The target is a DUF1492 domain-containing protein from Eubacteriales.

Target sequence: MTKSDLEQLTLLNSEISRDLERLQELYALLTGCTSSISGLPHIGLLRGSDRTDKFVSMIDVLEQQIKERVLDSAALYIQIWSYINTIHDPLVRQIIALRYIDGLPWQQVANNIGGGISADHARILLNRYLAANAG

Starting minibinder sequence: NEEEEEEEEDIREIAIQVFFIFLRILKRELKRNDGNSELIEKLEEIAEKLEENKGDNVSLSDFMEEMVAVILELKEQ

Here is the predicted structure of the unmutated complex.
């Protein structure tokens, strides 16, 4: 497993977060479409059904995409968890778990390890381990 | 370095959000398939523990282990 593989989890979770923002925006548009009717005649009731169907279809597609990406994220978590269990060095195991499973900032990773290790030292140590053990 | 630390705190918050969504997906799948009510209760318990502790330095590794156990039970059924 490489550093790039570990970073894919962070990137995927960021994509999921942006997808959730888009979903919230689509729900606001759908609700605004029905709420805007209060300020206007229900002109869109008959032809608004076409627009509402489009928003519902867009929401359905996005919800399915989010589901697929969340399942991909879970698979990455399982892969990283399994990878950690194969690592002989307990310090490296602890760094990966704290950083990529627990999602802690590097300073918090260093604080949890203790022993005077700095955030930069923990990050560099992991980068060197992954480079030496990359496939 | 408050700005850098805030960015890294977003990573954890996003990960917690993703865990909640994953738990919700599993629960829906179990309910749709008239699934094991015992597993549904276990998923609800995991979600409650995560919600209560999401602001703390809770170990997501512990929650990951619980989720893997549920996933493995689902695969055997």
């Amino acid at each position: 497993m490489t550093k790039s593989d570990l970073e894919q989890l962070t990137l995927l979770n960021s994509e999921i977060s942006r997808d959730l923002e888009r979903l919230q925006e689509l729900y606001a548009l759908l609700t605004g479409c029905t709420s805007s009717i209060s300020g206007l005649p229900h002109i869109g009731l008959l032809r608004g059904s076409d627009r509402t169907d489009k928003f519902v279809s867009m929401i359905d597609v996005l919800e399915q995409q989010i589901k697929e990406r969340v399942l991909d994220s879970a698979a990455l978590y399982i892969q990283i968890w399994s990878y950690i269990n194969t690592i002989h060095d307990p310090l490296v195991r602890q760094i990966i778990a704290l950083r990529y499973i627990d999602g802690l900032p590097w300073q918090q990773v260093a604080n949890n390890i203790g022993g005077g290790i700095s955030a930069d030292h923990a990050r560099i140590l992991l980068n060197r381990y992954l480079a030496a053990n990359a496939g | 370095n408050e700005e850098e630390e805030e960015e890294e705190e977003d990573i954890r918050e996003i990960a917690i959000q993703v865990f909640f969504i994953f738990l919700r997906i599993l629960k829906r799948e179990l309910k749709r398939n008239d699934g094991n009510s015992e597993l549904i209760e276990k998923l609800e318990e995991i979600a409650e523990k995560l919600e209560e502790n999401k602001g703390d330095n809770v170990s997501l590794s512990d929650f990951m282990e619980e989720m893997v156990a549920v996933i493995l039970e689902l695969k055997e059924q």

Nothing here was measured experimentally: all structures and effects on binding are computational predictions.

## Round 1: p.Arg12His

The modelled interface after p.Arg12His was plausibly more stable, and this design became the current lead. In the binder's first helix, histidine kept arginine's hydrogen bond to the backbone of target Asp102 and its packing against target Leu104. Packing on target Gly103 gave way to a hydrogen bond between the backbones, so the compact ring may have seated better against this target loop.

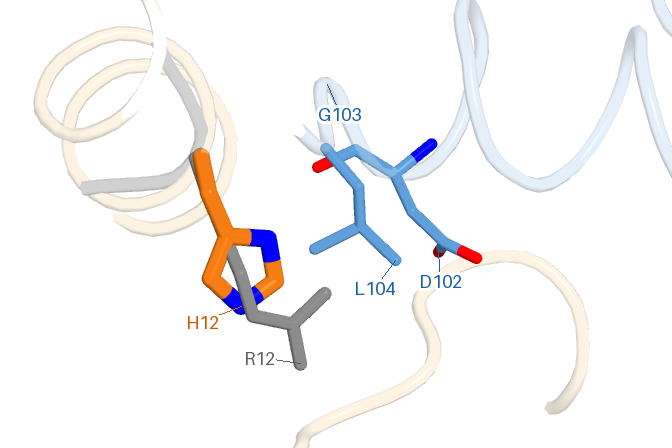
The p.Arg12His edit with target Asp102, Gly103 and Leu104, showing the old side chain in gray, the new in orange and the target in blue. Dashes in these pictures mark polar contacts in a single prediction; some don't hold up in repeat predictions, and the text doesn't count them.

## Round 2: p.His12Ser and p.Ser59Asn

I'd call p.His12Ser with p.Ser59Asn neutral for predicted binding, and the current lead stayed. Binder Ser12 kept only the backbone bond to target Gly103, while binder loop residue 59 traded its hydrogen bond to target Asp102 for packing. New contacts between the binder's N-terminal loop and target Gly103, Pro105 and Trp106 may have compensated.

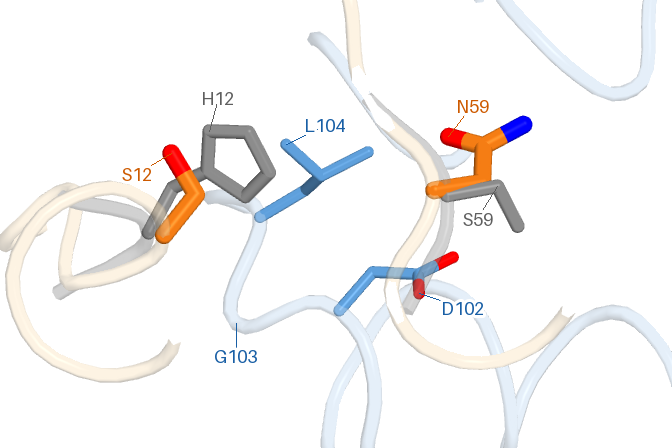
The p.His12Ser and p.Ser59Asn edits with target Asp102, Gly103 and Leu104.

## Round 3: p.Glu8Asp

In this binder, p.Glu8Asp left predicted binding about the same and was not kept. The shorter acid, in the N-terminal loop, preserved the salt bridge to target Arg99 and packing on target Pro105, but lost a hydrogen bond to the backbone of target Trp106. Charge seemed to matter more than reach.

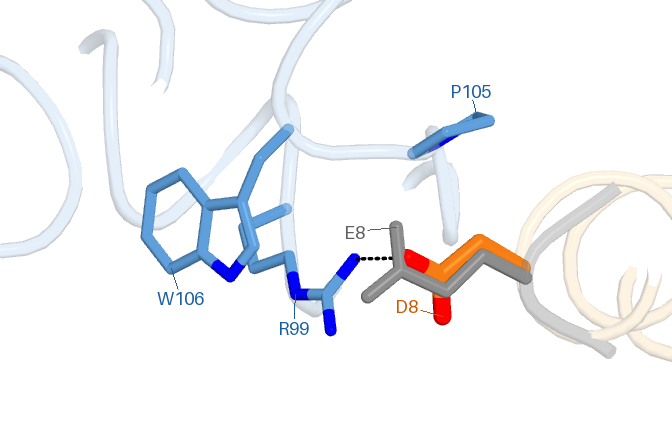
The p.Glu8Asp edit with target Arg99, Pro105 and Trp106.

## Round 4: p.His12Arg and p.Glu29Ile

As a result of p.His12Arg and p.Glu29Ile, predicted affinity fell sharply, and both were discarded. Binder Arg12 made much the same contacts as histidine, though it undid the earlier favorable edit. In the binder's first helix, uncharged Ile29 could not replace glutamate's salt bridge to target Lys67 and found no lasting partner. Both edits may have contributed.

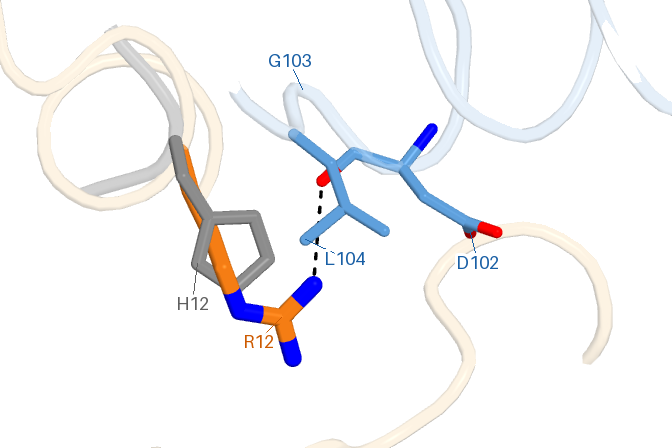
The p.His12Arg edit with target Asp102, Gly103 and Leu104.

## Round 5: p.Ile11Gln and p.Ser59Arg

With p.Ile11Gln and p.Ser59Arg, the computed interface was plausibly more stable, and the pair entered the current lead. Binder Gln11 retained isoleucine's packing on target Thr10 and Gly103 and added a hydrogen bond to target Ser14. Binder Arg59 gave up serine's hydrogen bond to target Asp102, but packed on that residue and target Leu104 and hydrogen-bonded to target Asn112. Long polar side chains can both pack and bond, which may have suited either loop position.

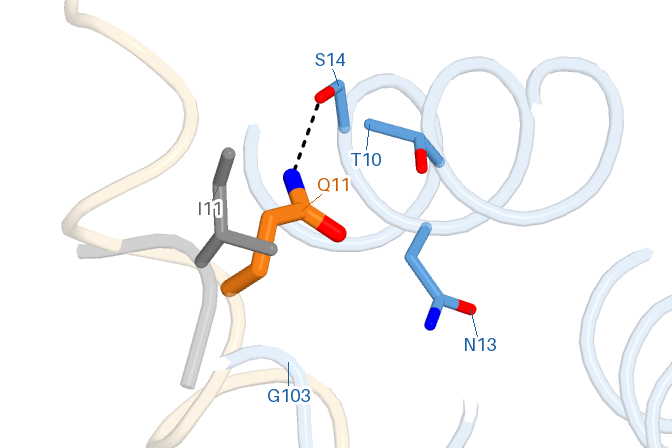
The p.Ile11Gln edit with target Thr10, Asn13, Ser14 and Gly103.

## Round 6: p.Glu65Lys and p.Met67Trp

I'd call p.Glu65Lys with p.Met67Trp a predicted winner for binding, and both joined the current lead. In the binder's third helix, Glu65 had packed against and hydrogen-bonded to target Trp81, which lysine only grazed. Binder Trp67 reached target Tyr77, where methionine had made no lasting contact, and binder Val68 settled against target Ile78 and Trp81. Broader hydrophobic packing could explain the gain, though neither edit was tested alone.

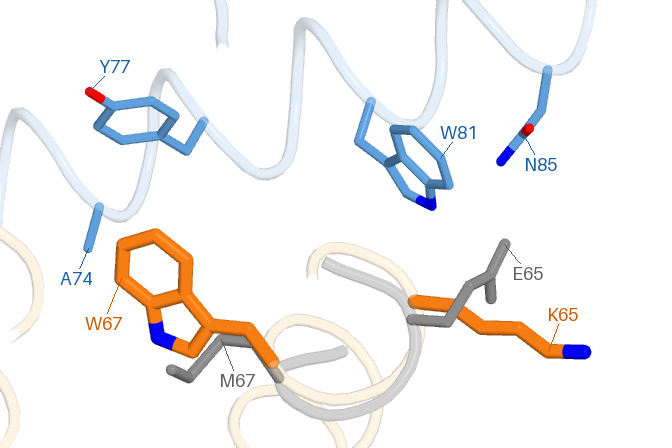
The p.Glu65Lys and p.Met67Trp edits with target Ala74, Tyr77, Trp81 and Asn85.

## Round 7: p.Ile14Gln and p.Ser61Ala

In this binder, p.Ile14Gln with p.Ser61Ala greatly reduced predicted binding, so neither was kept. Binder Ile14, in the first helix, had rested against target Asn13, Ile16 and Ser17; glutamine retained only the last. Binder Ala61, in the third helix, still bonded to target Asp102 through the backbone, but lost serine's additional hydrogen bond and its packing on target Ile101. Both losses plausibly mattered.

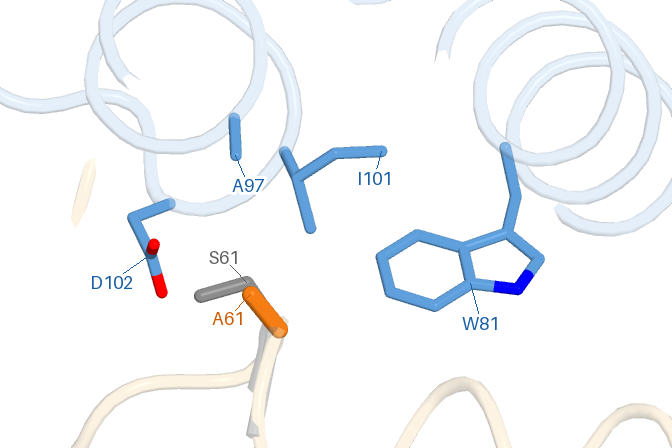
The p.Ser61Ala edit with target Trp81, Ala97, Ile101 and Asp102.

## Round 8: p.Lys65Trp

As a result of p.Lys65Trp, expected affinity decreased, and the current lead kept lysine. The binder's new tryptophan packed against target Trp81 and Asn85, making more contact than lysine had. However, binder Val68 lost its packing on target Ile78 and Trp81, suggesting that the bulky ring displaced a more useful interaction.

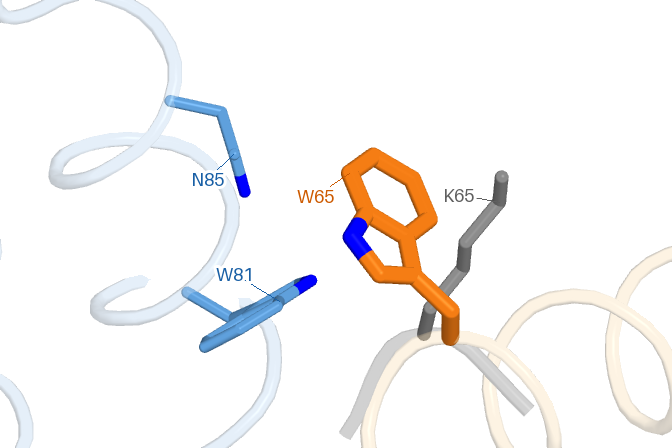
The p.Lys65Trp edit with target Trp81 and Asn85.

## Round 9: p.Glu6Val and p.Leu26Tyr

The modelled interface after p.Glu6Val and p.Leu26Tyr was plausibly less stable, and the pair was dropped. Binder loop residue Glu6 had formed a salt bridge with target Lys3, hydrogen-bonded to target Trp106 and packed on target Arg123. Valine merely brushed target Ser14. Binder position 26, in the first helix, made no sustained target contact either way. The lost acid was the more visible explanation, but an effect of tyrosine on the fold remained possible.

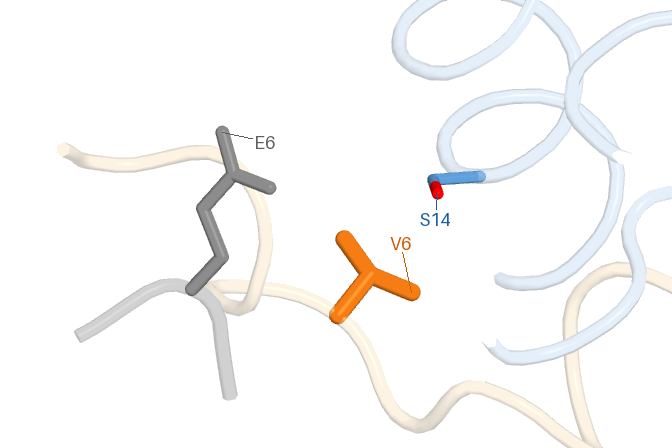
The p.Glu6Val edit with target Ser14, with the old binder laid onto the new pose.

## Round 10: p.Ala15Asn and p.Ser61Ala

I'd call p.Ala15Asn with p.Ser61Ala a heavy loser for predicted binding, and the current lead stood. In the binder's first helix, Ala15 had hardly met the target, whereas asparagine hydrogen-bonded to target Asn13 and the backbone of target Ile101, and packed on target Asp102. Binder Ala61, however, lost all of serine's hydrogen bonding to Asp102, perhaps outweighing those additions.

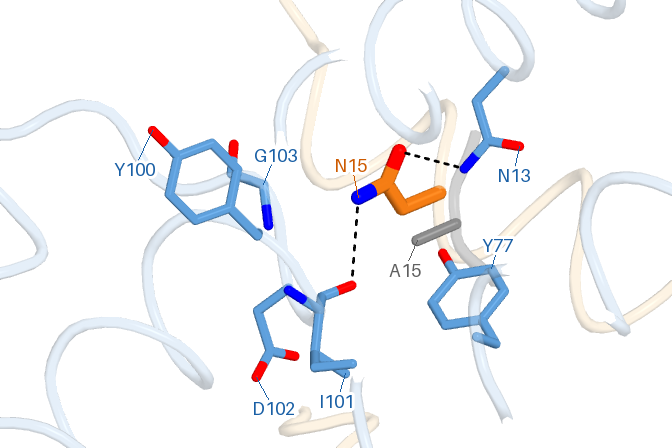
The p.Ala15Asn edit with target Asn13, Ile101 and Asp102.

## Round 11: p.Phe22Ile

In this binder, p.Phe22Ile markedly weakened predicted binding and was rejected. Phenylalanine, in the binder's first helix, had lain against target Leu71 and Ala74. Isoleucine kept Ala74 but exchanged Leu71 for target Val70 and Tyr77. Hydrophobicity alone seemed insufficient: the branched side chain probably fitted this surface less well than the flat ring.

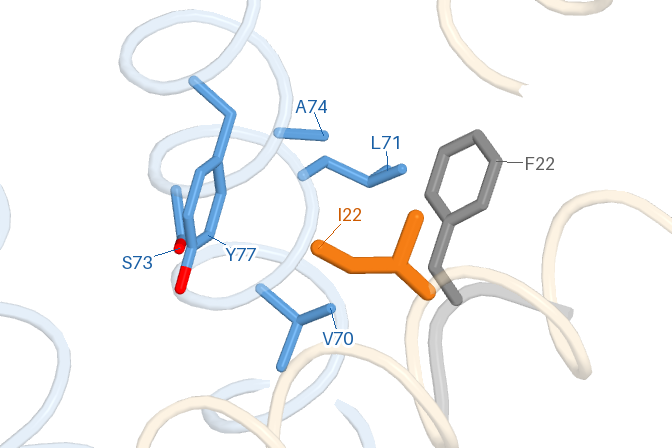
The p.Phe22Ile edit with target Val70, Leu71, Ala74 and Tyr77.

## Round 12: p.Ser61Ala

As a result of p.Ser61Ala alone, computed affinity decreased, so serine stayed. Binder Ala61 preserved packing on target Ile101 and the backbone bond to target Asp102, but lacked serine's additional hydrogen bond to that acid. This suggested that the hydroxyl was useful, and that its removal explained part of the larger declines in rounds 7 and 10.

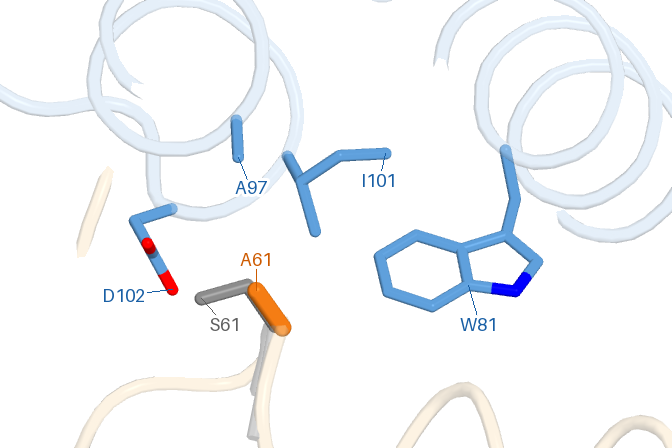
The p.Ser61Ala edit with target Trp81, Ala97, Ile101 and Asp102.

## Round 13: p.Ala15Asn

After p.Ala15Asn alone, the predicted interface was plausibly as stable as before, and the current lead was unchanged. Unlike alanine, binder Asn15 hydrogen-bonded to target Asn13 and the backbones of target Tyr100 and Ile101. Binder Asp10 and Gln11 lost contacts, however, and burying an amide costs it bonds to water; either could have cancelled the benefit.

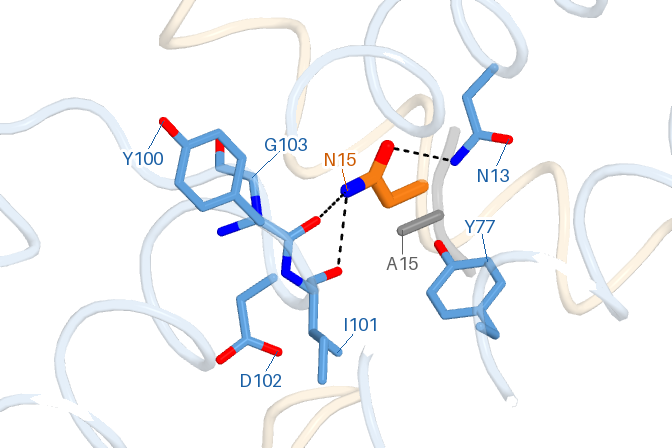
The p.Ala15Asn edit with target Asn13, Tyr100 and Ile101.

## Round 14: p.Glu9Arg and p.Phe22Gln

I'd call p.Glu9Arg with p.Phe22Gln a loser for modelled binding, and neither was carried forward. Binder loop residue 9 lost its hydrogen bond to target Ser14 and only skimmed target Pro105. Binder Gln22 packed on target Val70 and Ala74 and hydrogen-bonded to target Ser73 but, like isoleucine, missed target Leu71. The new bond may have softened the loss of the ring, though the pairing obscured each edit's share.

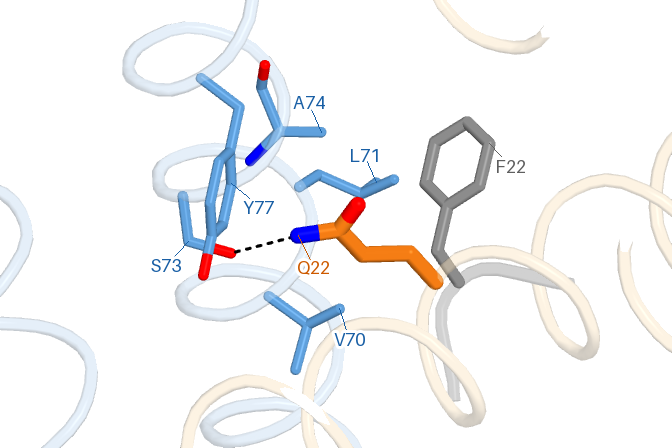
The p.Phe22Gln edit with target Val70, Leu71, Ser73 and Ala74.

## Round 15: p.Glu7Gly

In this binder, p.Glu7Gly did not appreciably alter predicted binding and was not adopted. Binder Glu7 had no stable partner on the target, and glycine made only glancing contact with target Pro105. Unlike its neighbors in the loop, this acid seemed dispensable.

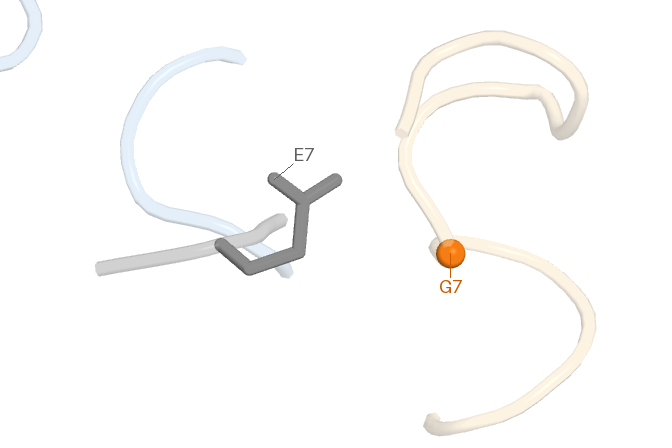
The p.Glu7Gly edit, with the old binder laid onto the new pose and no target residue close enough to draw.

## Round 16: p.Ile25Thr

As a result of p.Ile25Thr, predicted affinity decreased, and isoleucine stayed. In the binder's first helix, Ile25 had packed against target Lys67 and Val70, whereas the smaller, more polar threonine reached only Lys67. Binder Val68 and Ile71 also lost contact with target Ile78, suggesting looser hydrophobic packing across both helices.

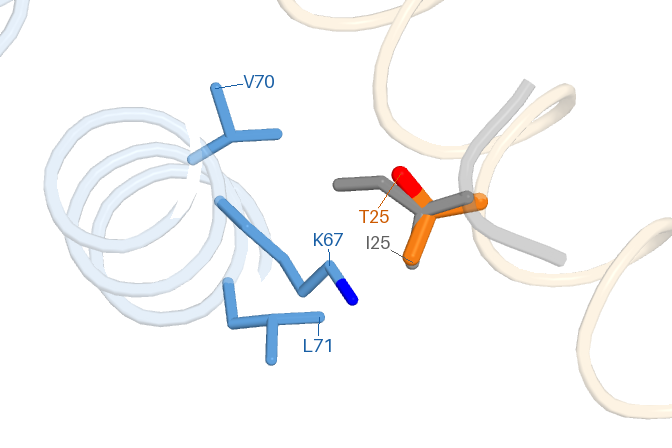
The p.Ile25Thr edit with target Lys67, Val70 and Leu71.

## The final design and what the target favored

The best design came from round 6 and carried p.Ile11Gln, p.Arg12His, p.Ser59Arg, p.Glu65Lys and p.Met67Trp. It had a confidently modelled interface and was predicted to bind far better than the starting design.

Final sequence: NEEEEEEEEDQHEIAIQVFFIFLRILKRELKRNDGNSELIEKLEEIAEKLEENKGDNVRLSDFMKEWVAVILELKEQ

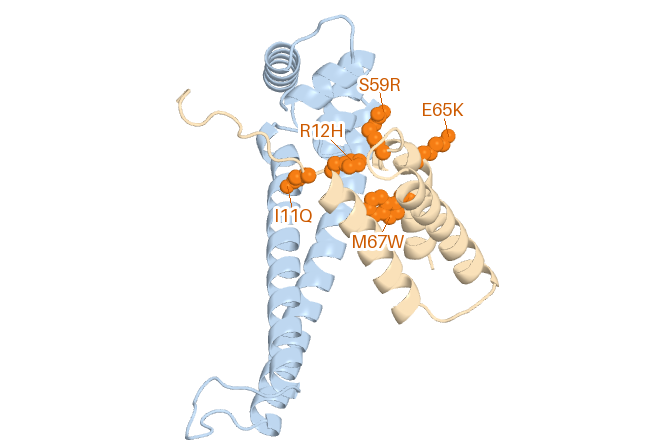
The final complex, with the target in pale blue, the binder in pale orange and side chains differing from the start as orange spheres.

The predictions favored hydrophobic side chains of the right shape against the target's helices: binder Phe22 on target Leu71 and Ala74, binder Ile25 on target Val70 and, less certainly, binder Ile14 on target Ile16. Binder Met64, Trp67, Val68 and Ile71 together covered target Tyr77, Ile78 and Trp81.

Around target Asp102 to Leu104, they favored hydrogen bonding combined with packing, from binder His12, Ser61 and the jointly introduced Gln11 and Arg59. Acids at binder positions 6, 8 and 29 paired with target Lys3, Arg99 and Lys67, respectively, and aspartate served about as well as glutamate at position 8.

They argued against replacing the binder's Phe22 ring, shrinking its Ile25, removing its Ser61 hydroxyl or placing tryptophan at position 65. Losing the acid at binder position 6 or 29 also looked costly, though only in paired edits. Added contacts were no guarantee of better predicted binding when existing ones were lost in exchange.